Designing a minibinder against a MoaD/ThiS family protein

The target, a MoaD/ThiS family protein from Desulfosediminicola: MSSSIVDRKLHKSHMTITISVKLFASLAVYKPYATDKPTCDIVMQEDATIEQLVLQLGMPVDKVRTISLNEKIVKSDAVLTNGDVLILFPAIAGG

The starting minibinder, 77 residues long: SAEEYYRQLREAFGDSPEGDRAARRFWRRLTERAAAAEARAGSPSDEEFERILHRPFERIYREALADARRRRRRRRQ

A model of the two together, with the target as the first chain:
């Protein structure tokens, strides 16, 4: 009860989120660490966007054609939430 | 493109629950095929990845669409 304000400040200063990311095909070269798992975990600040995540990985934004967030197609300006599952596709023919 | 198929599934049902399920089913099955391709071929080139996925897009789309239409008919009864 008495630590409500302090809790908000501490919570905000430690607010990171973890995103499970799958990088298909040529995007796999941008994995931030070696792993035998199909996805890698990316730590971002609270309210980070997909574009910010892509830039953090050093990936040119133009290399990402299709973005799936929790099984929905989204644009790169979508805001990420802790535990999100993000799948990035380099290019998919048909367009 | 895969984005066009996804949008078509959503639009076919006016952003209804049937359209949402169909679009998500489409992406899940596409993702499963992409993962299977990686397991078989390792790290394919973008061209190889695109070729592997292109053939099943239409079938996966038609199956998702048919399933959504069947679910919609049941609801209207």

The site on the target combined hydrophobic strand residues, Phe24 and Phe89, with loop residues such as Ala25, Ile73, Pro90 and Ile92. Its Lys22, Ser26, Thr66, Glu71 and Lys72 offered polar or charged partners. The binder met this surface with three helices: helix 1 near Ile73, helix 2 running from Lys72 to Phe24, and helix 3 near Ser26 and Ile92.

All structures and outcomes here were computed, not measured, with each effect judged by comparing the scores of predicted interfaces. Each variant was made from the best design so far, called the template, and compared with it.

1. Arg28→Tyr replaced a residue in binder helix 2 that only grazed the target's Glu71. The variant was predicted to bind more weakly, and it could not be placed reliably on the target. A rigid aromatic ring may have fitted this spot poorly, though so slight an original contact explained little.

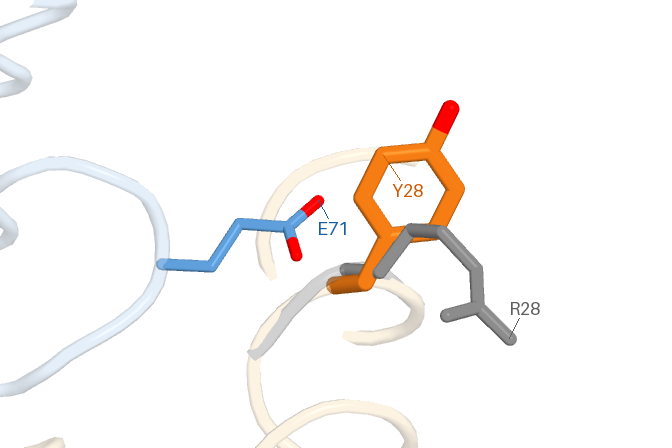
Arg28→Tyr beside the target's Glu71, with the old side chain in gray, the new one in orange and the target in blue. Only one of the repeated predictions is pictured each time, with dashes for its possible hydrogen bonds; the text follows the consensus of the predictions, so the two can differ.

2. Arg24→Ile, also in helix 2, removed an arginine that lay against the target's Glu71 and Lys72. By the score this variant was inferior, and its position on the target was uncertain. Short, branched isoleucine was probably a poor substitute for a long polar side chain beside two charged residues.

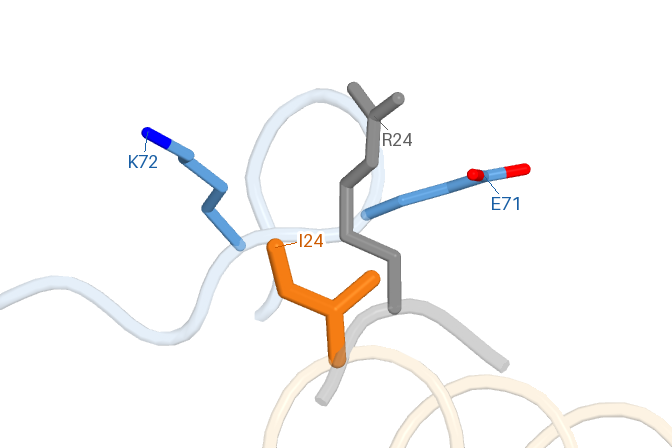
Arg24→Ile with the target's Glu71 and Lys72.

3. Ser45→Leu changed a binder loop residue in faint contact with the target's Ala25. Weaker binding was predicted, with no dependable arrangement of the complex. The contacts did not explain this, although serine just before a helix often stabilizes its first turn, a role leucine could not have filled.

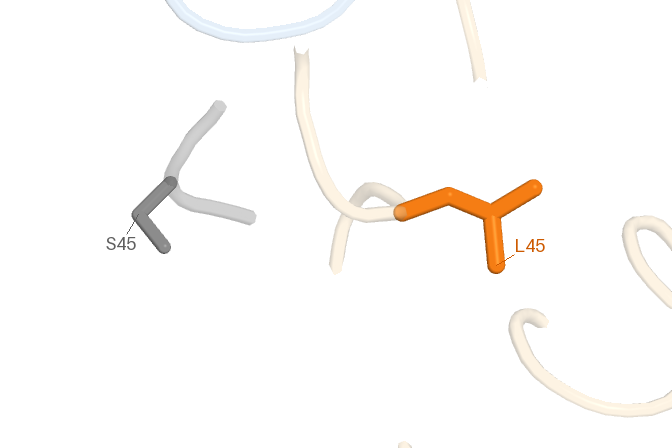
A close-up of Ser45→Leu in the binder.

4. Tyr5→Arg altered a helix 1 position that had no consistent contact with the target. This variant was predicted to bind more tightly and became the template. Arg5 found no lasting partner either, so any benefit was presumably indirect, perhaps through the binder's charge or the stability of its helix.

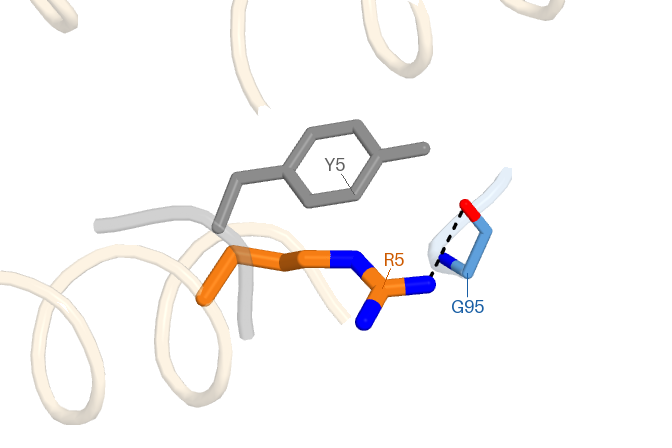
Tyr5→Arg with the target's Gly95.

5. Asp46→Phe replaced a helix 3 aspartate that hydrogen-bonded to both the backbone and the side chain of the target's Ser26 and rested against Pro90. The result was far inferior by the score, and no reliable binding geometry emerged. Phenylalanine could make neither hydrogen bond, and its bulk may also have crowded a place suited to a small polar group.

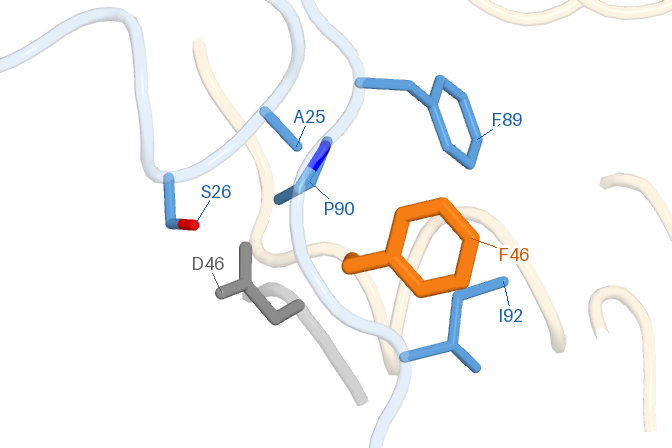
Asp46→Phe among the target's Ala25, Ser26, Phe89, Pro90 and Ile92.

6. Arg28→Lys exchanged one positive residue for another where, in the current template, arginine formed a salt bridge with the target's Glu71. Predicted binding was essentially unchanged, and the template kept arginine. Lysine made the same salt bridge, which probably explained the even trade.

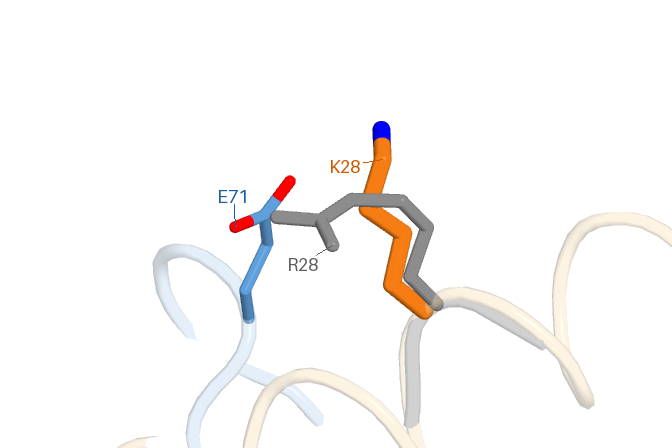
Arg28→Lys next to the target's Glu71.

7. Glu50→Phe changed a helix 3 residue lying against the target's Ile92 and Ala93. The variant was about level by the score and was not adopted. The ring contacted the target's Pro90 and Ile92, while binder Glu3, Tyr6 and Phe49 lost their respective contacts with Ile73, Lys72 and Pro90. The new packing may simply have offset these losses.

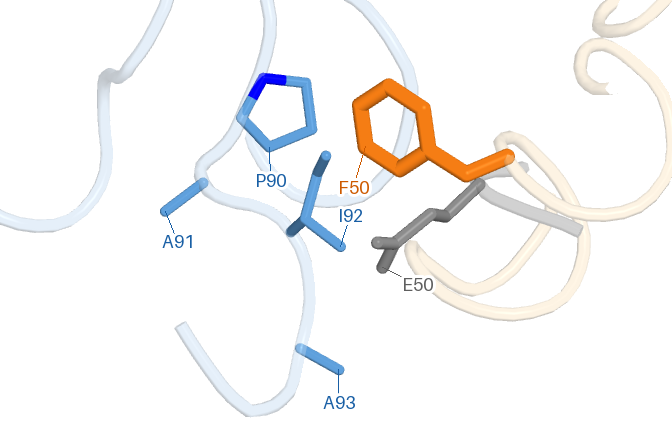
Glu50→Phe with the target's Pro90, Ala91, Ile92 and Ala93.

8. Glu38→Gln removed the charge from a helix 2 residue that formed a salt bridge with the target's Lys22, leaned on Phe24 and hydrogen-bonded to the Ala25 backbone. Predicted binding stayed about the same, so Glu38 remained. Glutamine lost the salt bridge but kept the other contacts and added a hydrogen bond to the target's Leu23 backbone. Elsewhere, binder Tyr6 gained a hydrogen bond to the Glu71 backbone, and binder Phe49 lost touch with Pro90. The added bonds may have compensated for the missing charge pair.

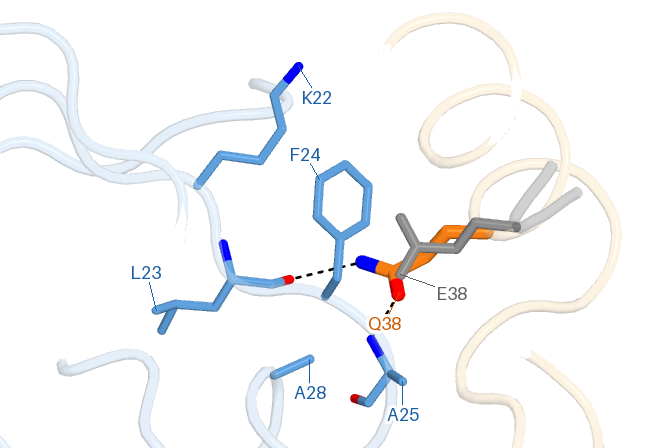
Glu38→Gln with the target's Lys22, Leu23, Phe24, Ala25 and Ala28.

9. Glu38→Leu put a hydrophobic side chain in place of the same glutamate, the partner of the target's Lys22, Phe24 and Ala25. The variant was predicted to bind far more weakly and had no trustworthy placement. Leucine offered neither a charge nor hydrogen bonds, and the contrast with glutamine suggested that bonding to the target backbone mattered here.

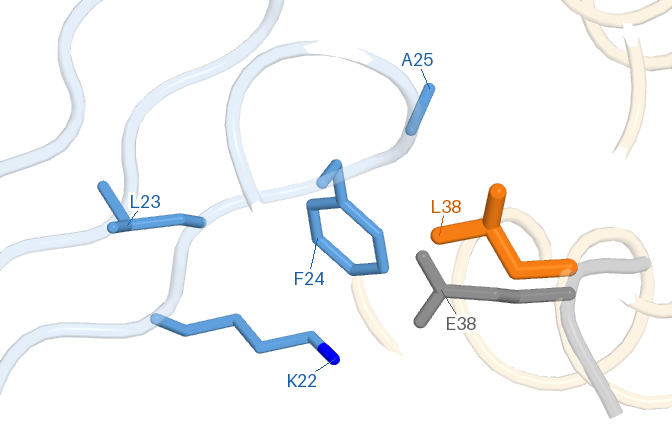
Glu38→Leu beside the target's Lys22, Leu23, Phe24 and Ala25.

10. Ala34→Arg lengthened a helix 2 residue that sat against the target's Phe24. By the score it was far inferior, and the complex could not be modelled with confidence. Alanine probably let the helix approach the aromatic ring closely, leaving little room for a long, charged side chain.

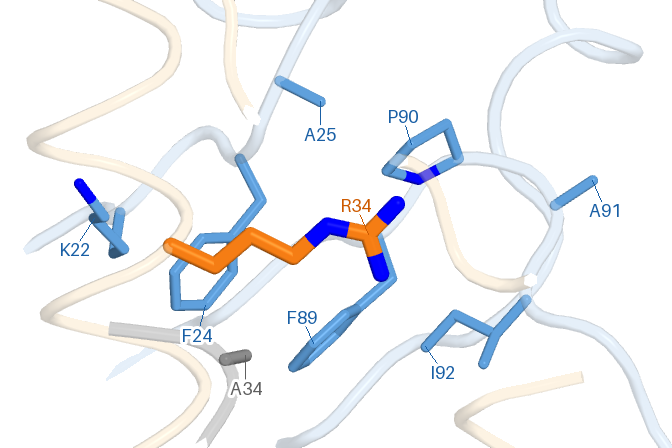
Ala34→Arg with target residues including Lys22, Phe24, Ala25 and Phe89.

11. Arg28→Leu replaced the arginine paired with the target's Glu71 by an uncharged residue. The score hardly moved, and the template stood. Leucine only brushed Glu71, so the salt bridge apparently contributed little. The earlier result with tyrosine thus more likely reflected shape than lost charge, although it came from a different template.

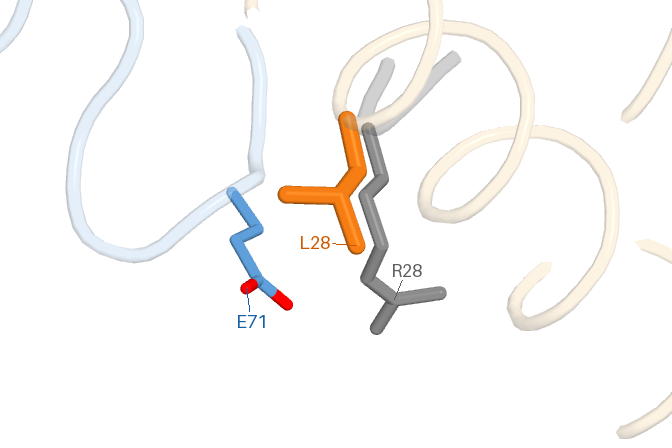
Arg28→Leu near the target's Glu71.

12. Tyr6→Trp enlarged a helix 1 aromatic residue that rested on the target's Lys72 and Ile73. The variant was predicted to bind far more tightly and became the template. Tryptophan hydrogen-bonded to the target's Thr66 and fitted against Thr66, Ile73, Ile92 and Ala93, so its larger ring probably helped by spanning two target loops. Elsewhere in the binder, Asp20 gained a salt bridge with Lys72, Thr31 reached Phe24, and Trp27 traded a hydrogen bond to Ser68 for one to the Glu71 backbone. Binder Glu3 lost its contact with Ile73, and Arg28 its salt bridge.

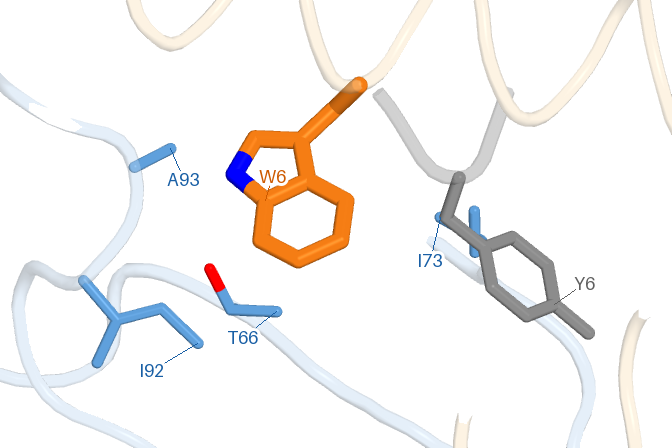
Tyr6→Trp with the target's Thr66, Ile73, Ile92 and Ala93.

13. Trp6→Ser put a small polar residue in place of the ring touching the target's Thr66, Ile73, Ile92 and Ala93. Much weaker binding was predicted, and tryptophan stayed. Serine made only marginal contact with Ile73. Binder Leu9 and Phe57 now met Ile73 and Ile92, respectively, but apparently could not make up for the missing ring.

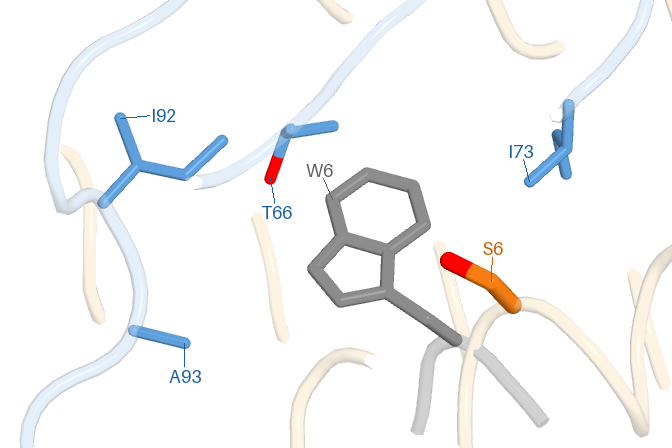
Trp6→Ser with the target's Thr66, Ile73, Ile92 and Ala93.

14. Glu38→Lys reversed the charge of the residue engaging the target's Lys22, Phe24 and Ala25 backbone. This variant was far inferior by the score, with no convincing bound arrangement. The new lysine was probably repelled by Lys22, and its side chain could not accept a hydrogen bond from the backbone as glutamate or glutamine could.

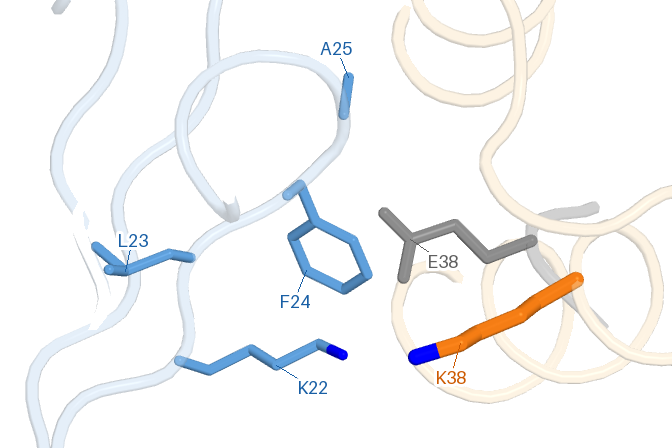
Glu38→Lys with the target's Lys22, Leu23, Phe24 and Ala25.

15. Pro44→Glu changed a binder loop residue that lightly touched the target's Ala25 and Ser26. Superior by the score, the variant became the template. Glu44 itself only skimmed the target's Ser26 and Val29. Binder Leu9, Glu38 and Leu53 gained packing against Ile73, Ala25 and Ile92, respectively, while binder Thr31 lost contact with Ile87 and Phe49 with Phe89. Removing the rigid proline may have let the helices settle differently.

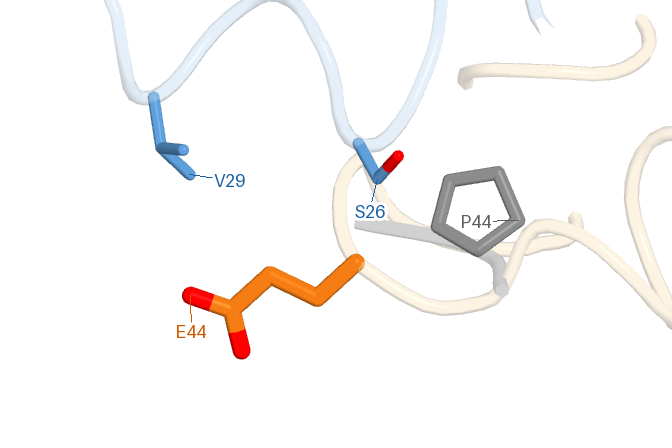
Pro44→Glu near the target's Ser26 and Val29.

16. Leu30→Glu introduced a charge at a helix 2 position that lay against the target's Phe89. The variant was predicted to bind far more weakly, and its placement was unresolved. The likely cost was losing a hydrophobic contact while pressing a carboxylate, which favors water, against an aromatic ring.

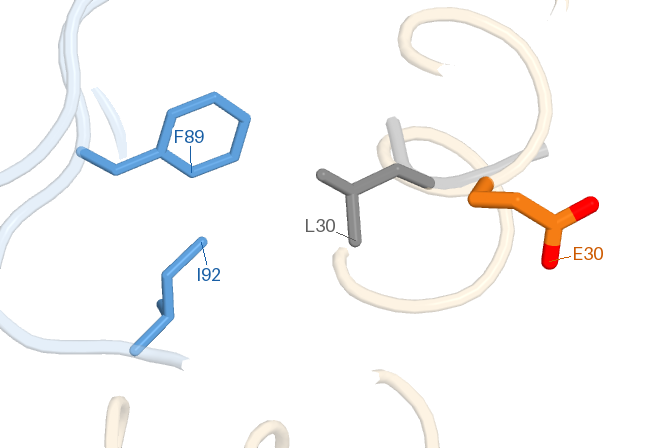
Leu30→Glu with the target's Phe89 and Ile92.

The best design overall was variant 15, which carried Tyr5→Arg, Tyr6→Trp and Pro44→Glu. It had a confidently modelled interface and was predicted to bind far more tightly than the starting design.

Its sequence: SAEERWRQLREAFGDSPEGDRAARRFWRRLTERAAAAEARAGSESDEEFERILHRPFERIYREALADARRRRRRRRQ

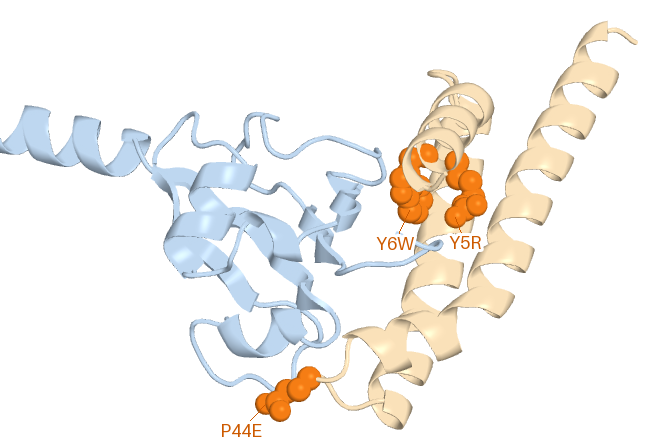
The whole final complex, with the target in pale blue, the binder in pale orange and the side chains that differ from the start as orange spheres.

Against this target, the predictions favored tryptophan at binder position 6, large enough to reach the target's Thr66, Ile73 and Ile92 together. In helix 2, they favored hydrophobic Leu30 against Phe89 and small Ala34 against Phe24. Binder Trp27 and Phe49 also made broad contacts, though neither was tested by an edit.

At the polar positions, the predictions favored a hydrogen-bond acceptor, glutamate or glutamine, at binder position 38 for the target's Ala25 backbone. They also favored Asp46 opposite the target's Ser26, and Arg24 beside its Glu71. Position 28 tolerated lysine or leucine, and position 50 phenylalanine, without gain. Binder Arg5, Glu44 and Ser45 were preferred despite little or no direct contact.

The predictions argued against shrinking binder position 6, against tyrosine at 28, and against hydrophobic replacements at 24, 38, 45 or 46. They likewise disfavored a positive charge facing the target's Lys22, and charged side chains at positions 30 and 34, where the binder lay against the target's aromatic rings.